The target is an Hsp20/alpha crystallin family protein from a Dehalococcoidia bacterium.

Target sequence: MALERWEPARELATLRDLVNRILEETWTRFGRWPTTLEVFGPPIDLSETDSEIVVRAAVPGLKPEDLEVSVDDGLLTIRGETREEKKEEGARYYYRELRWGRFERSVRLPAPVDAGRAEAKLEHGILTIRLPKAQPSARRTIKIQTA

Starting minibinder sequence: SFFDDPDEPAIIWPLDLILPDGTEVKVKERISLDLEGPGPKLRIRMLLEIRKKGAKTSRLVKARVIMRPDGSKDMDIEPQ

Predicted structure:
Amino acid sequence: MALERWEPARELATLRDLVNRILEETWTRFGRWPTTLEVFGPPIDLSETDSEIVVRAAVPGLKPEDLEVSVDDGLLTIRGETREEKKEEGARYYYRELRWGRFERSVRLPAPVDAGRAEAKLEHGILTIRLPKAQPSARRTIKIQTA
Amino acid sequence: SFFDDPDEPAIIWPLDLILPDGTEVKVKERISLDLEGPGPKLRIRMLLEIRKKGAKTSRLVKARVIMRPDGSKDMDIEPQ
């Protein structure tokens, strides 16, 4: 239609509304508002038994040297880097949802753990971290004082 | 190109919308991490192909969004 000339300010405001609508759809696909590093981080299961906390992370294609696991003050952090072994030069992507690059995912542990006895095993692209719970305090008899 | 940076990790996917007036919008979206400068940011690049109902041709729009951890964002929208 050639009758309507440019109305740049009105057109830009309409386009800004459209971009914001697109962003809302984007966050719906993530299922939550993403943090910057969680966009590229692995999916994680966190579970607990009577004696330990178990964390499993899907890290397909990674080797142990690509990963770092730490526990500090009840916070478990998994850091790593997924490298794309082959880059397709001249490729046009219609979807690219396999995640690669640097990542860091942190989760709050539901109970105190003995990090010194923690074990990590990487098998079939699943990193399994077993964190024994801290020893319960020994039972103590509390003295009852009389005035 | 706007989408093709082999050294930068990114998520790329399509989004399709139909607006209430029947306008079709095809979106190709690229989401990447920017770790330079103070604090991490998401860089979101969009190529919008907008086709009004009944039109034979589409209009192309490029958008660049920077989103910060506090939720603030900057937008640069460039109709083609």
């Amino acid at each position: 239609m050639a009758l309507e000339r440019w109305e740049p300010a009105r057109e830009l405001a309409t386009l800004r509304d459209l971009v914001n609508r697109i962003l809302e759809e984007t966050w719906t696909r993530f299922g939550r508002w993403p943090t910057t590093l969680e966009v590229f981080g692995p999916p994680i299961d966190l579970s607990e038994t009577d004696s330990e906390i178990v964390v499993r992370a899907a890290v397909p294609g990674l080797k142990p040297e690509d990963l770092e696991v730490s526990v500090d003050d009840g916070l478990l952090t998994i850091r790593g880097e997924t490298r794309e072994e082959k880059k397709e030069e001249g490729a046009r992507y219609y979807y690219r949802e396999l995640r690669w690059g640097r990542f860091e995912r942190s989760v709050r542990l539901p109970a105190p753990v003995d990090a010194g006895r923690a074990e990590a095993k990487l098998e079939h692209g699943i990193l399994t971290i077993r964190l024994p719970k801290a020893q319960p305090s020994a039972r103590r008899t509390i003295k009852i004082q009389t005035a | 190109s706007f989408f093709d940076d082999p050294d930068e990790p990114a998520i790329i996917w399509p989004l399709d919308l139909i607006l209430p007036d029947g306008t079709e919008v095809k979106v190709k979206e690229r989401i990447s991490l920017d770790l330079e400068g103070p604090g991490p940011k998401l860089r979101i690049r969009m190529l919008l192909e907008i086709r009004k109902k009944g039109a034979k041709t589409s209009r192309l729009v490029k958008a660049r969004v920077i989103m910060r951890p506090d939720g603030s964002k900057d937008m640069d929208i460039e109709p083609q």

All structures and binding effects described here are computed predictions, not experimental measurements.

## Trial 1

The starting binder receives glutamine in place of Glu8, leucine in place of Ile12 and alanine in place of Ile77. Together they are predicted to be very harmful, leaving no reliable pose. Only Ile77 had steady contacts, against target Leu12, Leu15, Arg16 and Val19, so shortening it is the likeliest cause.

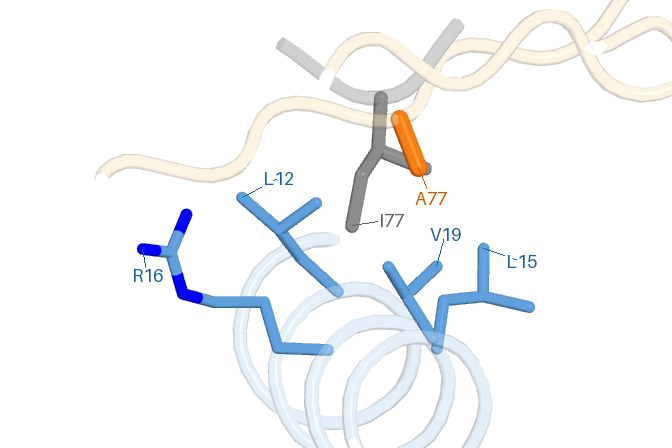
Alanine (orange) in place of Ile77 (gray), overlaid on the earlier pose near target Leu12, Leu15, Arg16 and Val19 (blue). Dashes in these pictures mark polar contacts in a single prediction; only those that persist from model to model count as bonds in the text.

## Trial 2

Serine in place of binder Leu42, alone, is predicted to be very harmful. Leucine rested against target Pro34, and with serine no convincing complex forms. A small polar side chain probably cannot sustain that nonpolar contact.

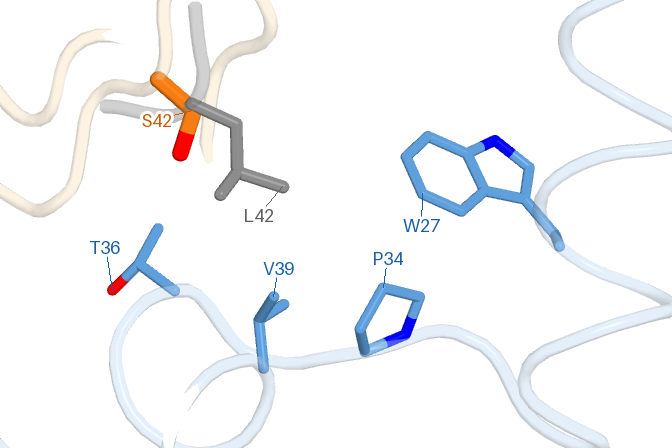
Serine in place of Leu42, overlaid on the earlier pose near target Trp27, Pro34, Thr36 and Val39.

## Trial 3

Isoleucine in place of binder Leu15 and glutamate in place of Met67 are predicted to do great harm, and the pose becomes uncertain. Leu15 lay against target Glu25 and Arg29, while Met67 grazed target Trp27 and Trp33. A charge may be unwelcome beside those rings.

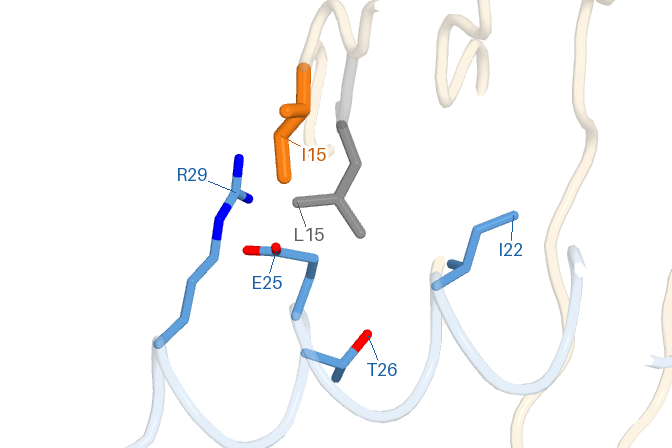
Isoleucine in place of Leu15, overlaid on the earlier pose near target Ile22, Glu25, Thr26 and Arg29.

## Trial 4

With aspartate in place of binder Glu29 and phenylalanine in place of Leu33, the prediction is harmful, with no dependable pose. Shorter aspartate may miss Glu29's hydrogen bond to target Thr26, or phenylalanine may crowd target Thr36 and Phe40, where leucine fitted.

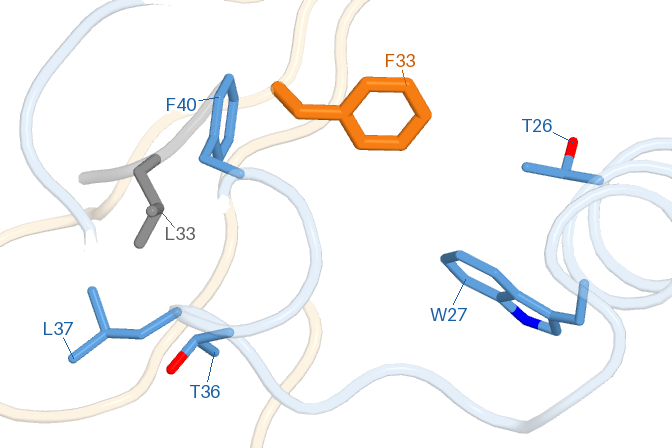
Phenylalanine in place of Leu33, overlaid on the earlier pose near target Thr26, Trp27, Thr36, Leu37 and Phe40.

## Trial 5

The binder takes phenylalanine in place of Leu17, glycine in place of Lys28 and aspartate in place of Glu29. The set is predicted to be very harmful, and placement is again unreliable. Leu17 only brushed target Leu18 and Ile22, and Lys28 had no steady partner. Glycine could loosen the binder's strand, while aspartate again puts the bond to target Thr26 at risk.

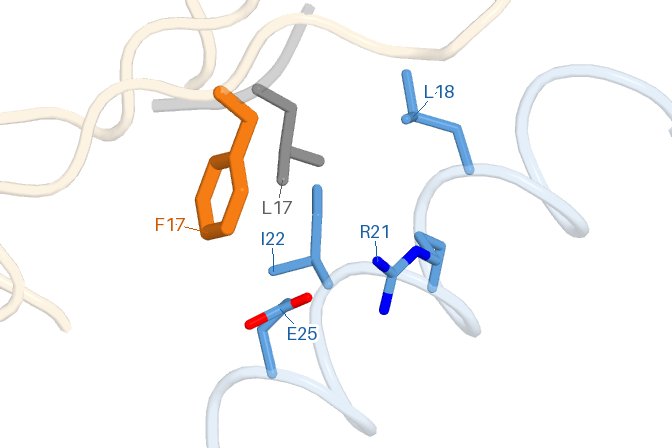
Phenylalanine in place of Leu17, overlaid on the earlier pose near target Leu18, Arg21, Ile22 and Glu25.

## Trial 6

Tryptophan in place of binder Ile11, tryptophan in place of Pro14 and glutamate in place of Pro20 are predicted to be helpful. This design becomes the current lead.

The pose shifts. Binder Trp11 trades isoleucine's contacts with target Phe30 and Val39 for a broad patch including Leu37, Phe40 and Phe103. Binder Trp14 gives up proline's backbone bond to target Arg29, and the backbones of binder Trp14 and Ile12 now hydrogen-bond with those of target Arg102 and Glu104. Proline lacks an amide hydrogen, so its removal from position 14 plausibly allows this strand pairing. Binder Glu20 finds no steady partner.

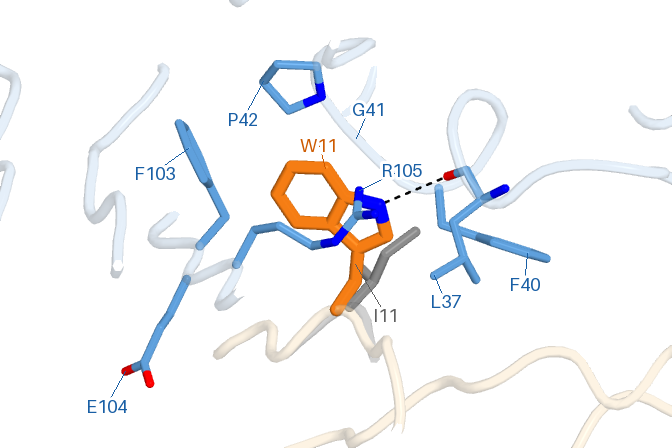
Tryptophan in place of Ile11, with the old binder overlaid on the new pose, near target Leu37, Phe40, Phe103 and Arg105.

## Trial 7

Next come glutamate in place of binder Ile12, isoleucine in place of Val25 and isoleucine in place of Val65, a combination predicted to be harmful. The new isoleucines keep their contacts with target Leu18 and Leu23, but the pose shifts and position 12 loses its backbone pairing with target Glu104. Repulsion between the glutamates may contribute.

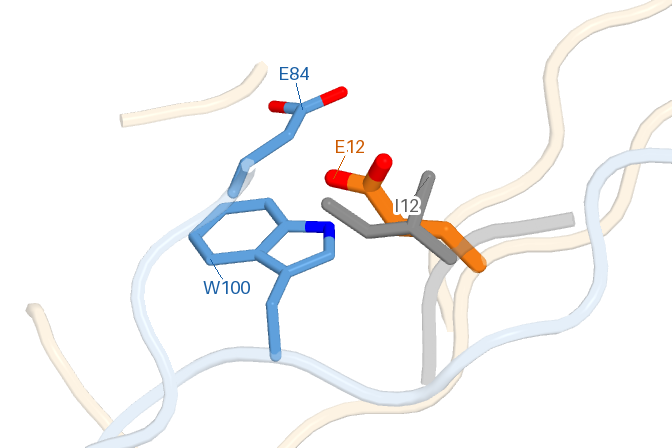
Glutamate in place of Ile12, with the old binder overlaid on the new pose, near target Glu84 and Trp100.

## Trial 8

A helpful result is predicted for glutamate in place of binder Pro9, arginine in place of Ala10 and isoleucine in place of Trp11. All three join the current lead.

Binder positions 9 and 10 previously only skimmed the target. Now Glu9 lies against target Val107 and hydrogen-bonds to the backbone of target Arg108, while binder Arg10 pairs backbones with target Ser106. The restored Ile11 covers less than tryptophan but retains target Leu37, Phe40 and Arg105. Longer strand pairing seems to matter more than bulk.

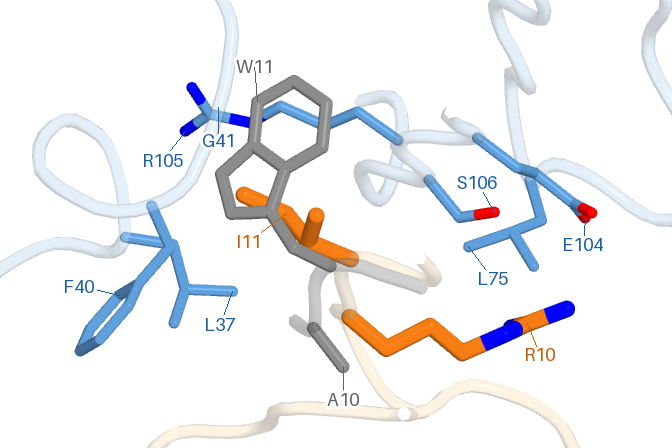
Isoleucine in place of Trp11 and arginine in place of Ala10, near target Leu37, Phe40, Arg105 and Ser106.

## Trial 9

Isoleucine in place of binder Glu20, lysine in place of Ile50 and serine in place of Met67 are predicted to be very harmful, yielding no trustworthy pose. Glu20 and Met67 made only glancing contacts. Ile50 sat against target Leu18, a greasy partner that probably suits lysine poorly.

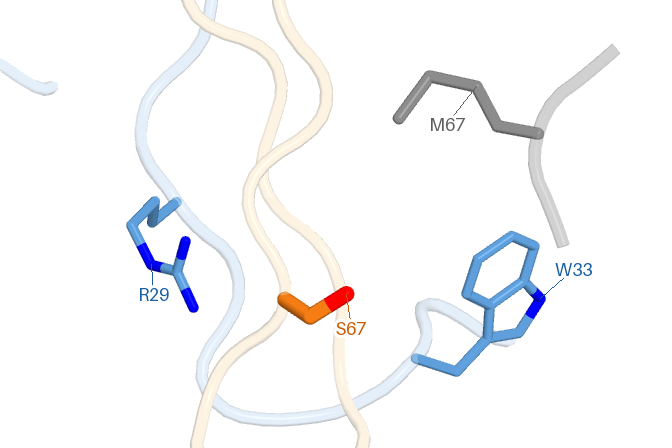
Serine in place of Met67, overlaid on the earlier pose near target Arg29 and Trp33.

## Trial 10

Pairing isoleucine in place of binder Leu15 with valine in place of Leu42 is predicted to be helpful, and the current lead keeps both. The contacts do not explain the gain: position 15 still meets target Thr26, and position 42 target Trp33 and Phe40. Both new side chains favor strands, and valine preserves the nonpolar character that serine lacked.

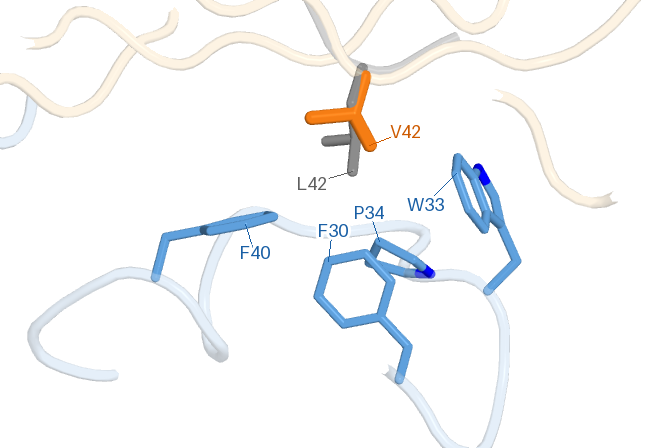
Valine in place of Leu42, near target Phe30, Trp33, Pro34 and Phe40.

## Trial 11

For proline in place of binder Glu9 and arginine in place of Trp13, the prediction is very harmful. Proline loses the contacts with target Val107 and Arg108. Arginine gains a salt bridge to target Glu25, but abandons tryptophan's packing along target Arg99 to Phe103 and brings positive charge near Arg99.

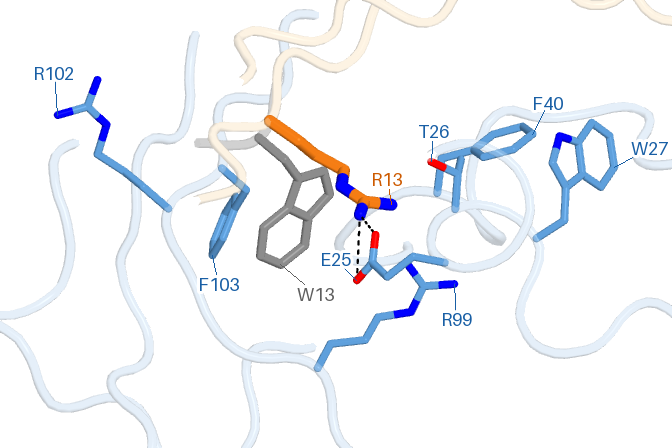
Arginine in place of Trp13, near target Glu25, Phe40, Arg99 and Phe103.

## Trial 12

Leucine in place of binder Arg10, proline in place of Ile11 and proline in place of Glu29 are predicted to be very harmful, with no credible pose. Arg10 paired with target Ser106, Ile11 touched target Leu37 and Phe40, and Glu29 met target Trp27. Both prolines fall within binder strands, which they probably distort.

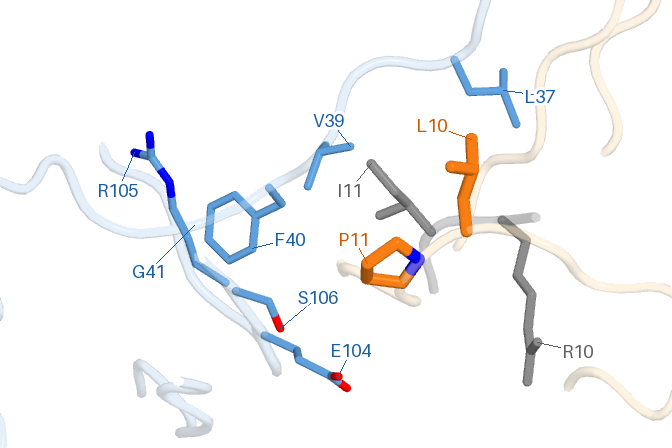
Leucine in place of Arg10 and proline in place of Ile11, near target Leu37, Phe40, Arg105 and Ser106.

## Trial 13

This variant has asparagine in place of binder Glu9, glutamine in place of Leu48 and methionine in place of Val65. It is predicted to be very harmful and has no well-defined pose. Asparagine may not reach target Arg108, glutamine puts a polar group beside target Ile22, and methionine may crowd target Leu23.

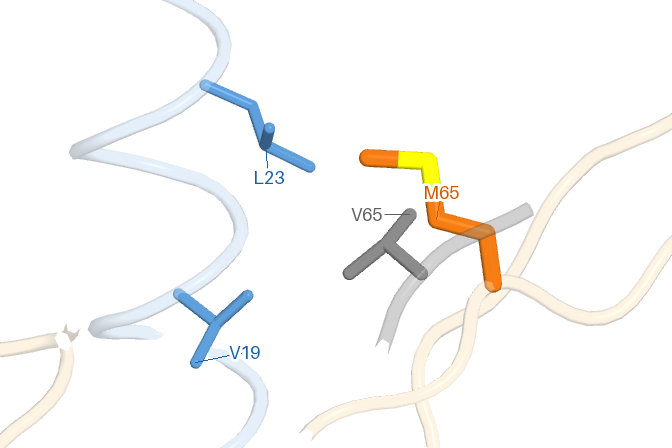
Methionine in place of Val65, overlaid on the earlier pose near target Val19 and Leu23.

## Trial 14

Great harm is predicted from isoleucine in place of binder Glu9, phenylalanine in place of Arg10 and valine in place of Ile31. Position 9 loses its hydrogen bond to target Arg108, and Phe10 touches target Ser106 without pairing backbones. Val31 keeps target Phe40 but loses Trp27. Added nonpolar surface apparently cannot make up for these losses.

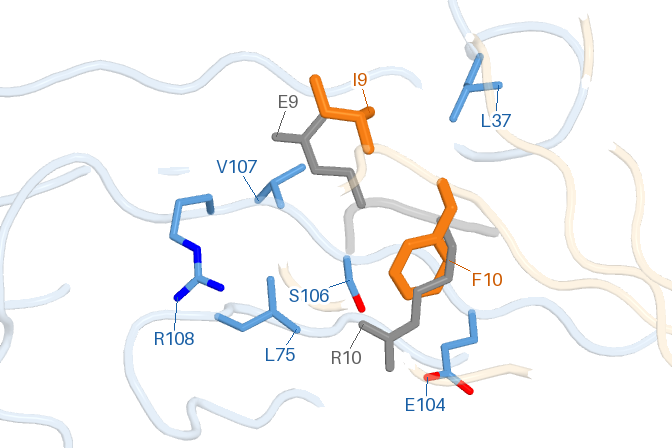
Phenylalanine in place of Arg10 and isoleucine in place of Glu9, near target Leu37, Ser106, Val107 and Arg108.

## Trial 15

Alanine in place of binder Glu8, aspartate in place of Glu29 and aspartate in place of Arg59 are predicted to be very harmful, leaving the pose unresolved. Glu8 had no steady contact, and Glu29 lay against target Trp27. Arg59 formed a salt bridge with target Glu11, so reversing its charge probably turns attraction into repulsion.

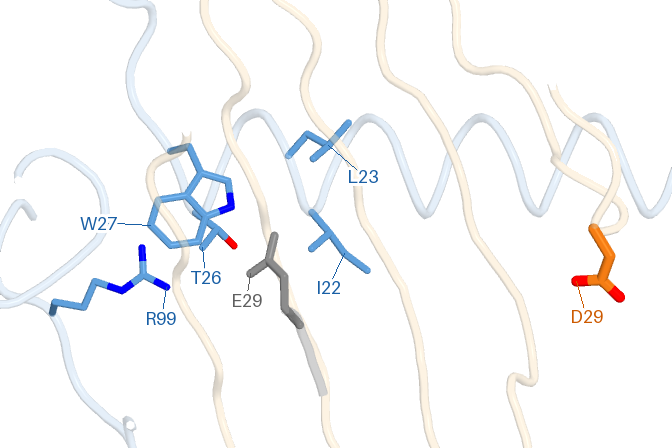
Aspartate in place of Glu29, overlaid on the earlier pose near target Ile22, Thr26, Trp27 and Arg99.

## Trial 16

On its own, leucine in place of binder Trp13 is predicted to be helpful, and it enters the current lead. Tryptophan bonded to the backbone of target Phe40 and lay along target Arg99 to Phe103, whereas leucine only brushes nearby residues. Binder Glu29 regains target Thr26, but the contacts offer no clear explanation. A smaller, uncharged side chain may let the interface settle.

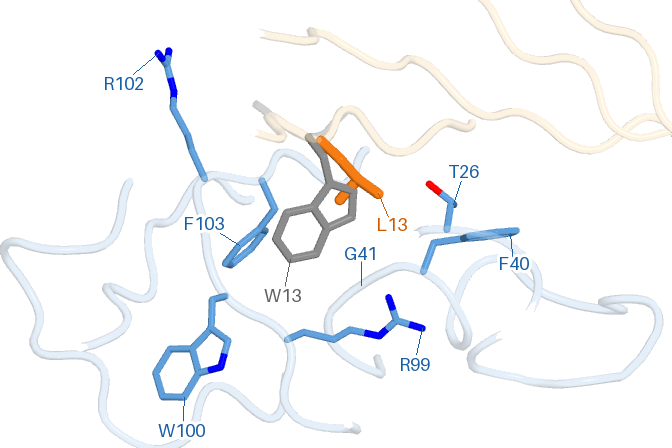
Leucine in place of Trp13, near target Thr26, Phe40, Arg102 and Phe103.

## Trial 17

Glutamate in place of binder Asp7, tyrosine in place of Arg10 and threonine in place of Pro79 are predicted to be harmless but bring no clear gain, so the current lead stands. Tyr10 preserves backbone pairing with target Ser106 and adds a hydrogen bond to target Glu104. Position 7 loses both a backbone bond to target Arg108 and an unfavorable approach to target Asp73, while position 79 still just grazes target Leu15. These changes may cancel.

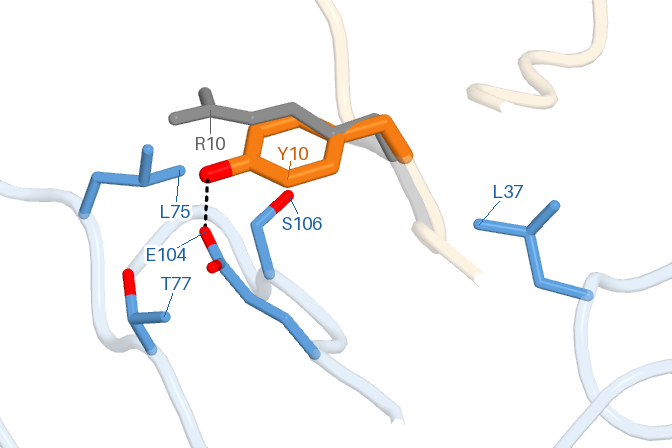
Tyrosine in place of Arg10, near target Leu37, Leu75, Glu104 and Ser106.

## What the target favors

The best design comes from trial 16 and is predicted to bind far better than the start. It carries Glu9, Arg10, Leu13, Trp14, Ile15, Glu20 and Val42.

Final sequence: SFFDDPDEERIILWIDLILEDGTEVKVKERISLDLEGPGPKVRIRMLLEIRKKGAKTSRLVKARVIMRPDGSKDMDIEPQ

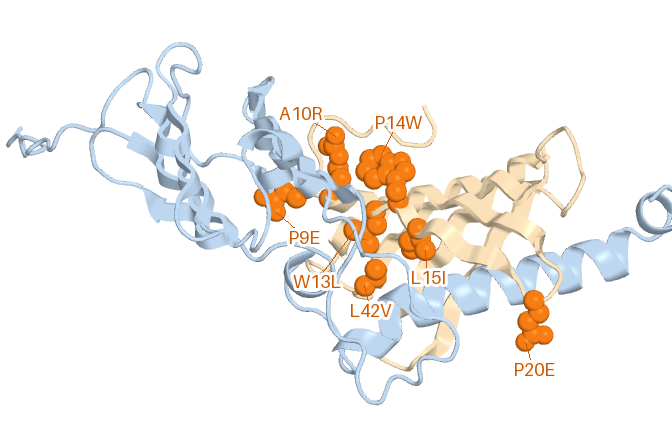
The final complex, with the target pale blue, the binder pale orange and side chains that differ from the start as orange spheres.

The predictions favor a binder strand that pairs through positions 10, 12 and 14 with target Ser106, Glu104 and Arg102. Binder Glu9 anchors one end at target Arg108, and Trp14 covers target Phe103 at the other. Position 10 accommodates arginine or tyrosine, while medium-sized nonpolar side chains suit positions 11 and 13.

They also favor a nonpolar face against the target's helix from Leu12 to Leu23, supplied by binder Val25, Val27, Met46, Leu48, Ile50, Val61, Val65, Met75 and Ile77. Binder Val42 continues that face toward target Trp33 and Pro34. Polar support comes from binder Arg59 at target Glu11 and binder Glu29 at target Thr26.

The predictions argue against prolines in the binder's strands, polar or much smaller residues on its nonpolar face, acids at positions 12 and 59, shortening Glu29 and replacing Glu9. Most of these swaps were tried only in combination, so those warnings are inferences; only serine at position 42 is predicted to be harmful on its own.